# A minibinder for the effector binding domain of a transcription activator from Methanomicrobia

The target is the effector binding domain of a bacterial-type transcription activator from Methanomicrobia, and its site poses a mixed chemical problem. One side is helical, with the aromatic rings of Tyr17, Tyr24 and Phe28 set among the acids Glu18, Glu21 and Glu32. Beside it runs a strand, Ile42 to Tyr46, whose backbone can pair with a strand from a partner. Around these lie loops rich in proline, with Arg51 adding a positive charge. A binder has to cover greasy surface and answer scattered charges at once.

Target: MSSREGVWHTRTHKGPYETCESTYLELFASIEKQSLTICGPIREAYPNDPRTVPPEEIITEIFVPVK

The starting binder, a 94-residue minibinder, lays its strand 4 along the target strand and its helix 2 across the target helices.

Starting binder: GKLDPLKAAIEDFKKLTLKDKNGKEFPVKDMGVEVELDKKNKIVVNLKAKDYKKVSRSQLLAVGSVLRKLVKIQGKSGSKKELINFLRAVAKAQ

Every structure and every binding outcome below is computed, not measured, so each effect is a prediction. Each step changes the incumbent, meaning the best design so far.

1. This step combines p.Ile43Leu, p.Asn46Gln and p.Leu47Val, all on binder strand 4. Ile43 and Leu47 pair by backbone hydrogen bonds with target Tyr46 and Ile42 and rest against the same residues, while Asn46 hydrogen-bonds to target Arg43. If these three changes are introduced together, binding to the target is predicted to weaken greatly, and the incumbent stays. The model finds no reliable placement for the variant, so no new contacts can be read. Reshaping three neighboring side chains may disturb the strand's fit, though no single change can be blamed.

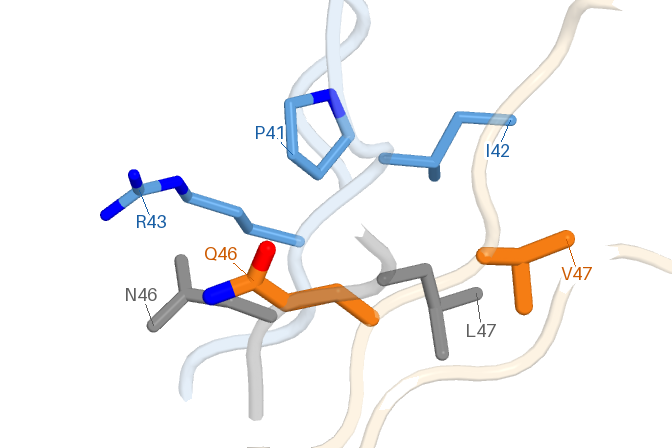
Binder changes p.Asn46Gln and p.Leu47Val near target Pro41, Ile42 and Arg43, with old side chains gray, new ones orange and target residues blue. Throughout, dashed lines are the polar contacts of just the one model drawn; the text counts only contacts that most of the models share.

2. Three helix 2 positions change: p.Arg57Lys, p.Leu61Ala and p.Lys76Phe. Arg57 lies on target Phe28 and forms a salt bridge with Glu32, Leu61 covers target Glu21 and Tyr24, and Lys76 lies along target Arg51. The combination is likely a large setback by prediction, and the incumbent is kept. Its pose is too uncertain to show what replaces the old contacts. Alanine is much smaller than leucine, so lost cover over Tyr24 is a plausible contributor, but the other two changes are not separated from it.

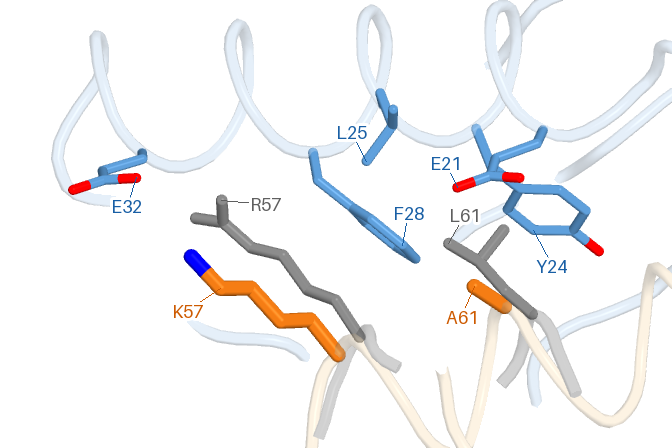
Binder changes p.Arg57Lys and p.Leu61Ala, laid onto the earlier design's pose, near target Glu21, Tyr24, Leu25, Phe28 and Glu32.

3. Here p.Lys48Trp and p.Tyr52His alter the binder loop after strand 4, and p.Leu61Met alters helix 2. Lys48 touches target Pro41, Tyr52 covers target Cys39, Gly40 and Pro41, and Leu61 sits against target Glu21 and Tyr24. Note on the trio: predicted binding goes down, by a large margin, and the incumbent is unchanged. The modeled interface is not dependable enough to list contacts. Tryptophan's bulk may crowd the loop, but that remains a guess among three changes.

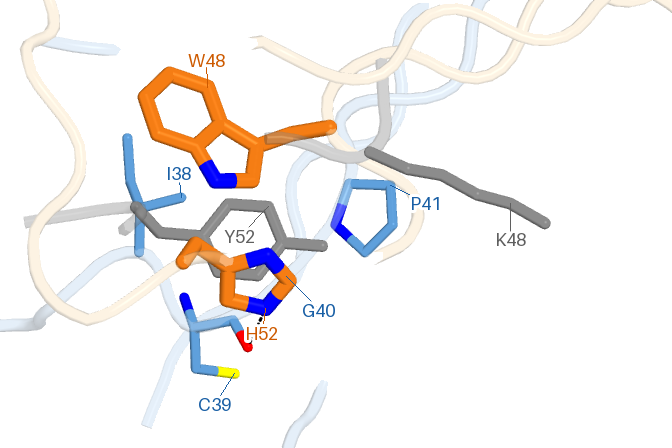
Binder changes p.Tyr52His and p.Lys48Trp near target Ile38, Cys39, Gly40 and Pro41.

4. The changes are p.Glu36Trp on binder strand 3, p.Tyr52Thr in the loop and p.Leu61Arg on helix 2. Glu36 only grazes target Arg43; Tyr52 covers the Cys39 to Pro41 stretch, and Leu61 lies on target Glu21 and Tyr24. Of the two, the incumbent is predicted to be the better binder by far, and it carries on. The variant has no trustworthy pose. Threonine lacks the aromatic ring that tyrosine lays over the target loop, which may be part of the loss.

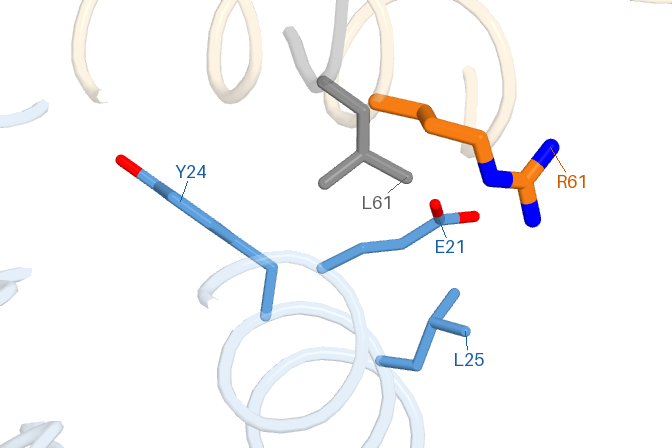
Binder change p.Leu61Arg, laid onto the earlier design's pose, near target Glu21, Tyr24 and Leu25.

5. This step joins p.Val45Leu on strand 4 with p.Arg57Lys and p.Lys69Gln on helix 2. Val45 pairs through its backbone with target Glu44 and touches Tyr46, Arg57 serves Phe28 and Glu32, and Lys69 lies against target Glu18. After these changes, the binder is predicted to hold on to the target much more loosely than the incumbent does, so the incumbent stands. The new contacts cannot be resolved. Glutamine gives up the positive charge near Glu18, a possible but unisolated cost.

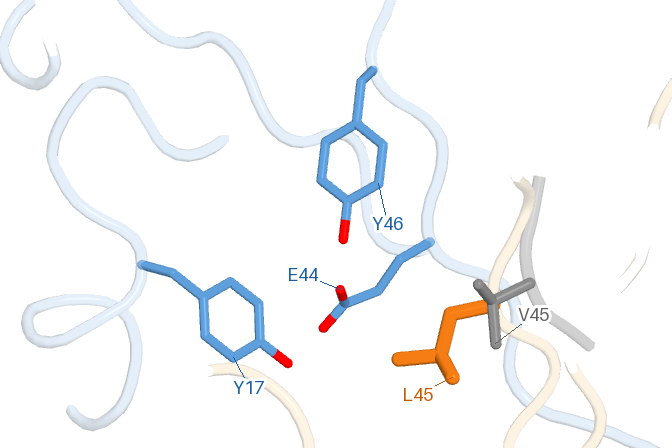
Binder change p.Val45Leu near target Tyr17, Glu44 and Tyr46.

6. Strand 4 takes p.Ile43Thr, p.Val45Lys and p.Leu47Thr. All three old residues pair by backbone hydrogen bonds, with target Tyr46, Glu44 and Ile42 respectively; Ile43 and Val45 also rest on Tyr46, and Leu47 on Ile42. If the three go in together, binding is predicted to weaken greatly, leaving the incumbent in place. No clear interface emerges from the model. The likely reason is polarity: three greasy side chains give way to polar or charged ones along one strand.

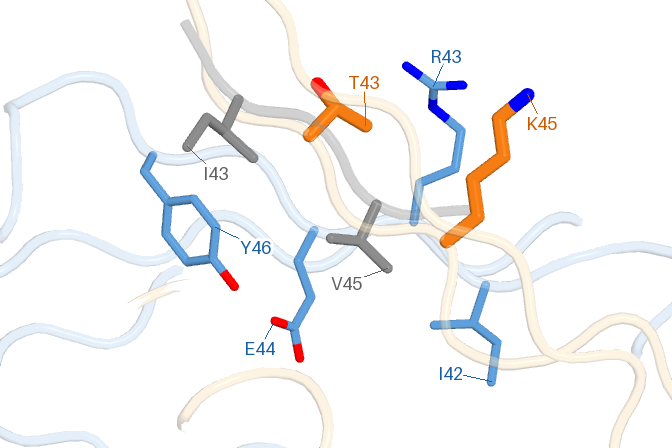
Binder changes p.Val45Lys and p.Ile43Thr near target Ile42, Arg43, Glu44 and Tyr46.

7. The changes are p.Glu36Ile on strand 3, and p.Arg57Leu and p.Lys76Leu on helix 2. Glu36 makes only slight contact with target Arg43, Arg57 joins Phe28 to Glu32, and Lys76 lies against target Arg51. The set is likely a setback, and a large one by prediction; the incumbent is retained. Its placement on the target is unclear. Leucine at 57 cannot form a salt bridge with Glu32, which may matter here, although three charged residues vanish at once.

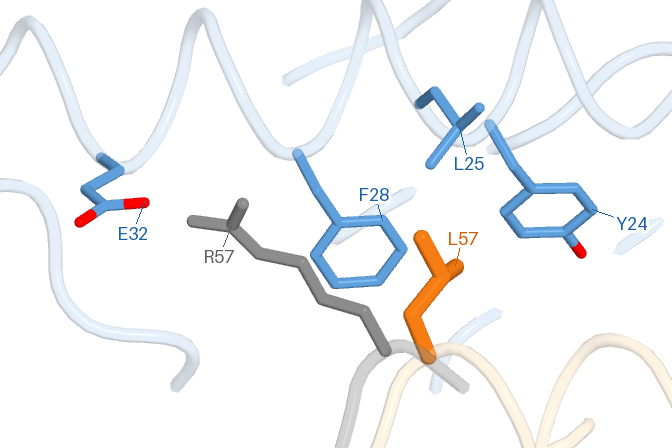
Binder change p.Arg57Leu near target Tyr24, Leu25, Phe28 and Glu32.

8. Now p.Glu36Phe on strand 3 comes with p.Leu60Glu and p.Lys69Trp on helix 2. Glu36 brushes target Arg43, Leu60 sits between target Phe28 and Ile42, and Lys69 lies on target Glu18. Note on this combination: predicted binding drops steeply, and the incumbent holds. The model gives no contacts worth trusting. Putting a charged glutamate where leucine meets two greasy target residues is a probable cost, though not one tested alone.

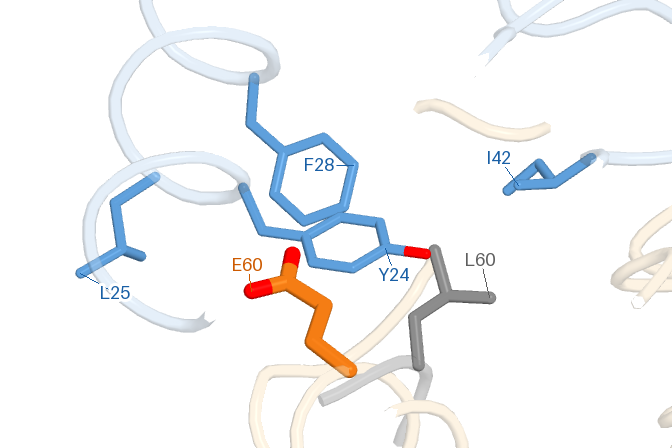
Binder change p.Leu60Glu, laid onto the earlier design's pose, near target Tyr24, Leu25, Phe28 and Ile42.

9. This step makes p.Glu36Gln on strand 3, p.Val45Tyr on strand 4 and p.Leu61Val on helix 2. Glu36 has marginal contact with target Arg43, Val45 pairs with Glu44 and touches Tyr46, and Leu61 covers Glu21 and Tyr24. Between the two designs, the incumbent is the better predicted binder by a wide margin and remains the base. With the variant's pose unsettled, the contacts do not explain the result. Tyrosine's greater size at 45 is one candidate.

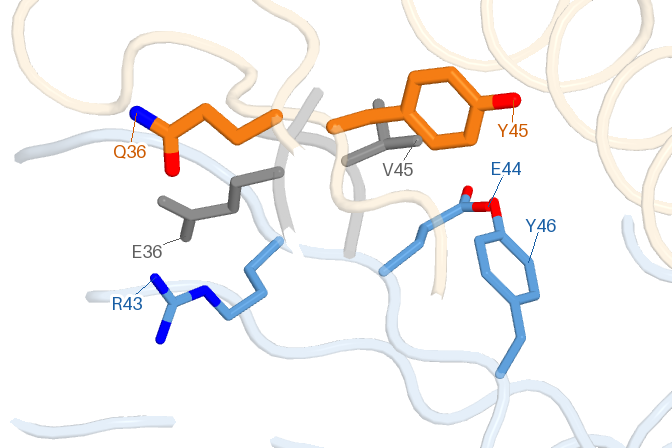
Binder changes p.Val45Tyr and p.Glu36Gln, laid onto the earlier design's pose, near target Arg43, Glu44 and Tyr46.

10. The trio is p.Glu36Lys on strand 3, p.Leu47Met on strand 4 and p.Lys69Arg on helix 2. Glu36 barely reaches target Arg43, Leu47 pairs with and rests on target Ile42, and Lys69 lies along target Glu18. With these in place, the binder is predicted to grip the target far more loosely than the incumbent, which is kept. The interface cannot be read with confidence. Lysine at 36 places a positive charge near Arg43, so repulsion is a reasonable suspicion.

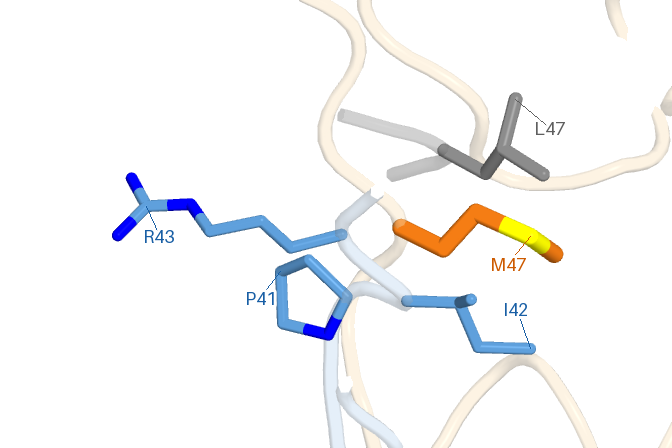
Binder change p.Leu47Met, laid onto the earlier design's pose, near target Pro41, Ile42 and Arg43.

11. Here p.Glu36Asp on strand 3 joins p.Arg57Lys and p.Arg68Leu on helix 2. Glu36 skims target Arg43 and Arg57 bridges to Glu32. Arg68 is a hub: it covers target Tyr17, Cys20, Glu44 and Tyr46 and forms a salt bridge with Glu44. If these changes are made, binding is predicted to weaken greatly, and the incumbent is untouched. The variant lacks a firm pose. Leucine cannot replace the salt bridge to Glu44, which is a likely part of the loss.

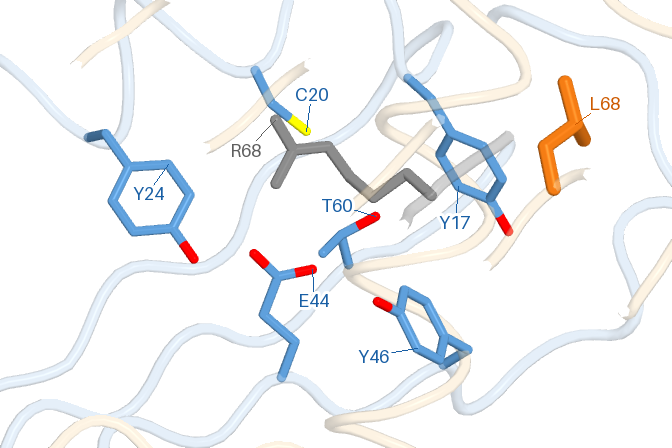
Binder change p.Arg68Leu, laid onto the earlier design's pose, near target Tyr17, Cys20, Tyr24, Glu44, Tyr46 and Thr60.

12. The changes are p.Lys48Met in the loop, with p.Leu60Ile and p.Leu61Trp on helix 2. Lys48 touches target Pro41, Leu60 meets Phe28 and Ile42, and Leu61 lies on Glu21 and Tyr24. Together they are likely a setback, predicted to be large, and the incumbent continues. No dependable contacts come out of the model. Tryptophan is far bulkier than leucine and may not fit against the target helix, but the step does not isolate it.

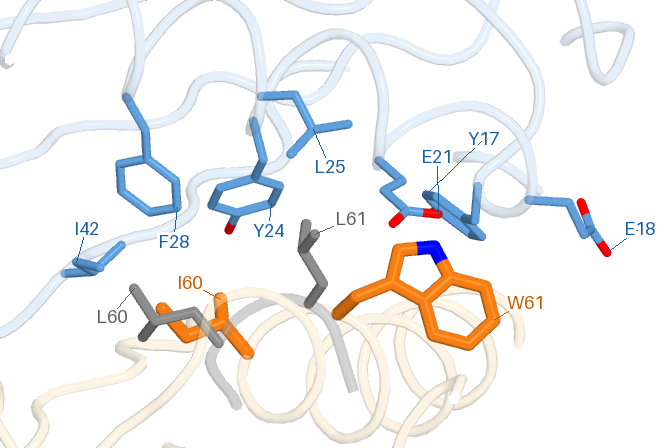
Binder changes p.Leu61Trp and p.Leu60Ile near target Tyr17, Glu18, Glu21, Tyr24, Leu25, Phe28 and Ile42.

13. This step brings p.Val45Trp on strand 4, and p.Leu60Ser and p.Gly75Asp on helix 2. Val45 pairs with Glu44 and touches Tyr46, Leu60 fills the space by Phe28 and Ile42, and Gly75 gives a backbone hydrogen bond to target Arg51. Note on the set: predicted binding falls a long way, and the incumbent remains. The model cannot place the variant convincingly. Serine is small and polar where leucine offered greasy cover, a plausible share of the cost.

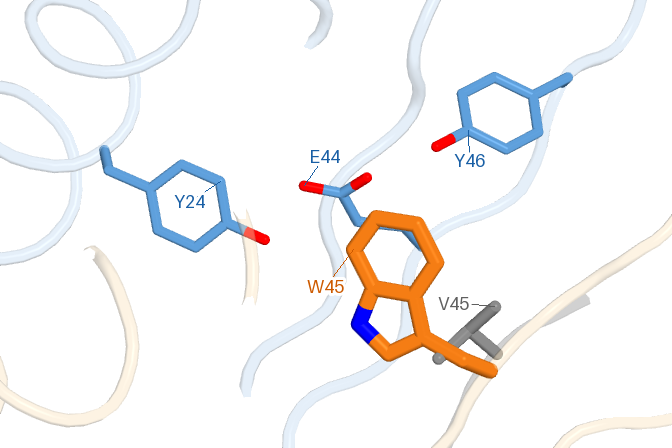
Binder change p.Val45Trp near target Tyr24, Glu44 and Tyr46.

14. The changes are p.Lys42Arg on strand 4, p.Lys48Asp in the loop and p.Gly75Phe on helix 2. Lys42 only brushes target Tyr46 and Pro47, Lys48 touches Pro41, and Gly75 offers its backbone to Arg51. Of the two, the variant is predicted to be the better binder by far, so all three changes carry forward as the new incumbent. Arg42 now lies on Pro47 with a salt bridge to target Glu61, Asp48 still touches Pro41, and Phe75 covers Tyr46, Asn48, Asp49 and Pro50 while keeping the backbone bond. Binder Val71 also reaches Tyr17, and Lys72 forms a salt bridge with Glu18. The added aromatic surface at 75 probably helps, but the three contributions are not separated.

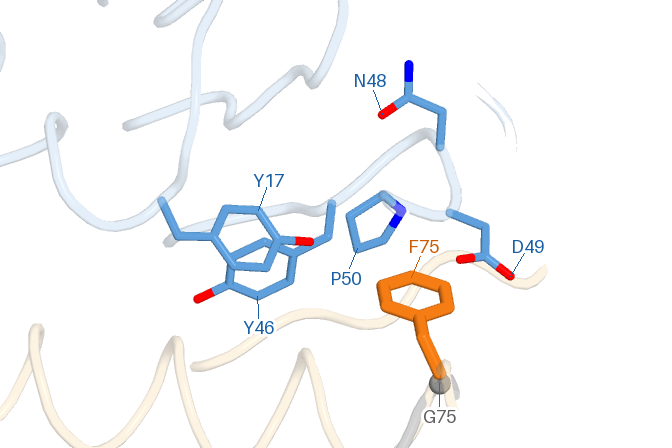
Binder change p.Gly75Phe near target Tyr17, Tyr46, Asn48, Asp49 and Pro50.

15. On the new incumbent, p.Val45Trp on strand 4 combines with p.Val71Ile and p.Lys76Trp on helix 2. Val45 pairs with Glu44 and touches Tyr46, Val71 rests on Tyr17 and Tyr46, and Lys76 lies against Arg51. After these changes, the binder is predicted to hold much more loosely than the incumbent, which stays. Trp45 keeps the backbone pairing and adds hydrogen bonds to Glu44 and Tyr46, and Trp76 touches Asp49 and Arg51. Yet Ile71 loses Tyr17, and Lys72 loses its salt bridge with Glu18. Bulky rings may shift the helix enough to cost those contacts.

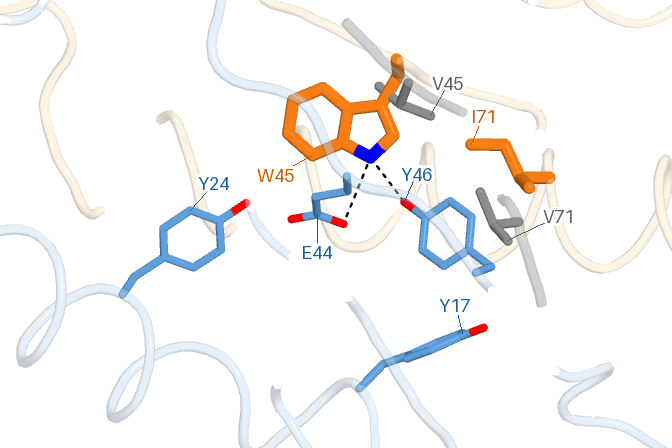
Binder changes p.Val45Trp and p.Val71Ile near target Tyr17, Tyr24, Glu44 and Tyr46.

16. Helix 2 takes p.Arg57Tyr, p.Phe75Ile and p.Lys76Gln. Arg57 serves Phe28 and Glu32, Phe75 spans Tyr46 and the Asn48 to Pro50 loop with a backbone bond to Arg51, and Lys76 lies on Arg51. If all three are introduced, binding is predicted to weaken greatly, and the incumbent is kept. Tyr57 retains Phe28 but not Glu32, Ile75 touches only Pro50, Gln76 hardly meets Arg51, and Arg42 loses its salt bridge to Glu61. Isoleucine, smaller and without a ring, probably cannot cover what phenylalanine did.

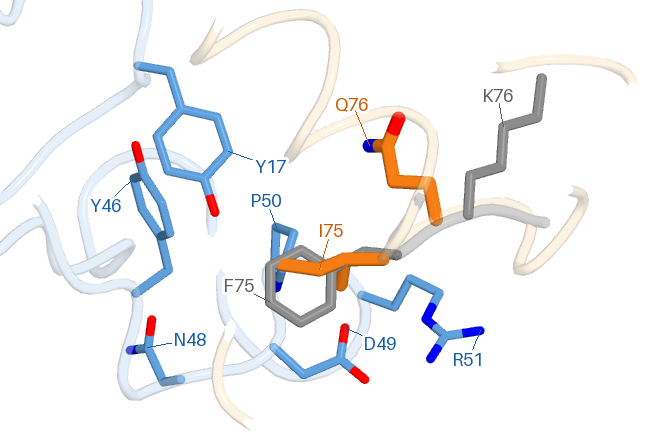
Binder changes p.Phe75Ile and p.Lys76Gln near target Tyr17, Tyr46, Asn48, Asp49, Pro50 and Arg51.

17. This step sets p.Asn46Gln on strand 4 beside p.Arg57Gln and p.Leu60Ile on helix 2. Asn46 hydrogen-bonds to target Arg43, Arg57 lies on Phe28 and bridges to Glu32, and Leu60 meets Phe28 and Ile42. The combination is likely an improvement, a plain one by prediction, and all three changes join the incumbent. Gln46 lies on Pro41 and Arg43, Gln57 keeps Phe28 and hydrogen-bonds to Glu32, and Ile60 holds both old partners. Val45 also gains Glu44, and Leu61 gains Phe28. Gln57 is still polar enough to answer Glu32, which may be why losing the charge is tolerated; no single change earns the credit.

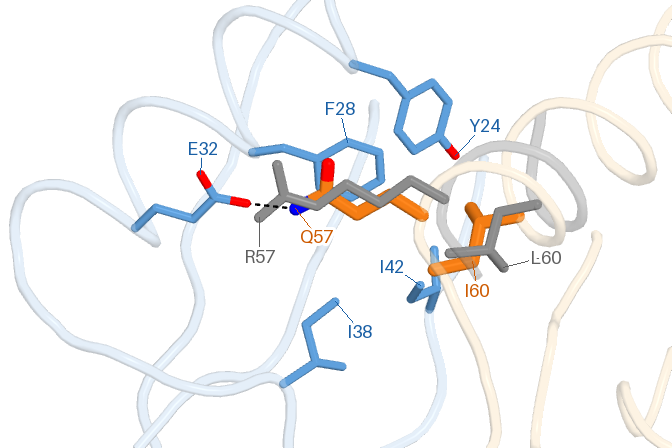
Binder changes p.Leu60Ile and p.Arg57Gln near target Tyr24, Phe28, Glu32, Ile38 and Ile42.

18. The changes are p.Asp48Met in the loop, with p.Gln57Val and p.Phe75His on helix 2. Asp48 touches Pro41, Gln57 lies on Phe28 and hydrogen-bonds to Glu32, and Phe75 covers Tyr46, Asp49 and Pro50. Note on this trio: predicted binding goes down sharply, and the incumbent stands. Met48 still touches Pro41, and Val57 spreads over Glu21, Tyr24, Leu25 and Phe28 but loses the bond to Glu32. His75 keeps only Asp49, while Tyr52 loses Cys39 and Leu61 loses Phe28. Histidine is more polar than phenylalanine, a likely handicap beside Tyr46 and Pro50.

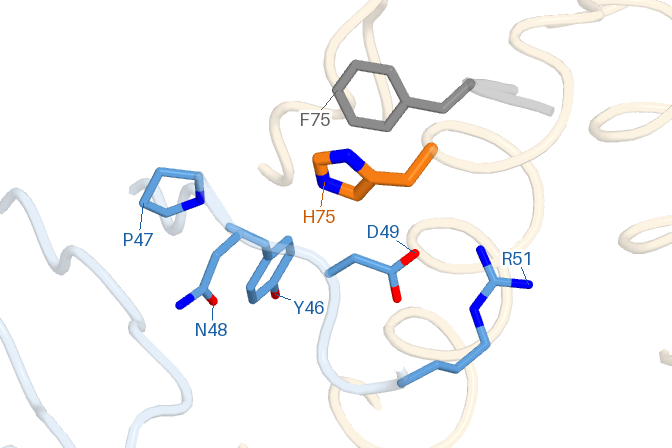
Binder change p.Phe75His, with the old binder laid onto the new pose, near target Tyr46, Pro47, Asn48, Asp49 and Arg51.

The best design overall is the incumbent from step 17, predicted to bind far better than the starting binder. It carries p.Lys42Arg, p.Asn46Gln, p.Lys48Asp, p.Arg57Gln, p.Leu60Ile and p.Gly75Phe.

Final binder: GKLDPLKAAIEDFKKLTLKDKNGKEFPVKDMGVEVELDKKNRIVVQLDAKDYKKVSQSQILAVGSVLRKLVKIQFKSGSKKELINFLRAVAKAQ

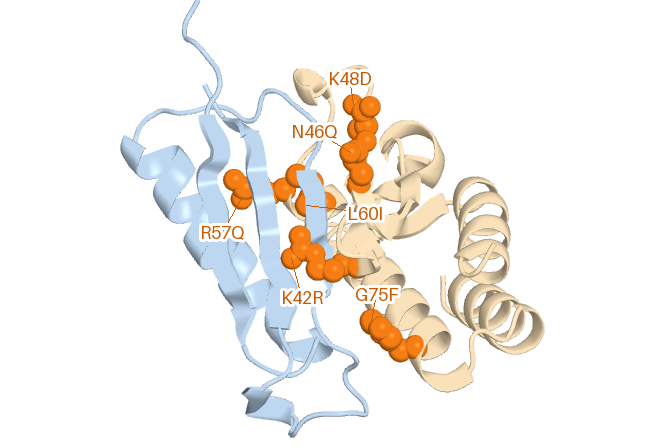
The whole final complex, with the target pale blue, the binder pale orange and the side chains that differ from the start shown as orange spheres.

What this target wants, as far as the predictions show, is a paired strand and a helix that is greasy in the middle and polar at chosen points. On binder strand 4, they favor keeping Ile43, Val45 and Leu47 against the target strand: every replacement tried there sits in a losing combination, even Trp45 with its extra hydrogen bonds. Arg42 suits the spot near target Pro47 and Glu61. Gln46 appears in both a losing and a winning set, so it is acceptable in context rather than proven helpful.

On helix 2, the predictions favor a greasy residue at 60, where leucine and isoleucine both meet Phe28 and Ile42, and leucine at 61 over Tyr24. Position 57 seems to want a side chain that covers Phe28 and also answers Glu32; arginine and glutamine do both, while tyrosine and valine lose Glu32. Lysine there fails in three combinations, so positive charge alone may not suffice. Arg68, Val71 and Lys72 are best left to serve Tyr17, Glu18, Glu44 and Tyr46. Phenylalanine at 75 has the strongest case for the loop from Asn48 to Pro50, since isoleucine and histidine both cover less of it.

The predictions advise against polar groups at 60, oversized rings at 45 or 61, and trading away Tyr52 or Lys76, but these cautions rest on changes made in company. Single changes at 45, 57 and 75 would show which of them truly carry the effect.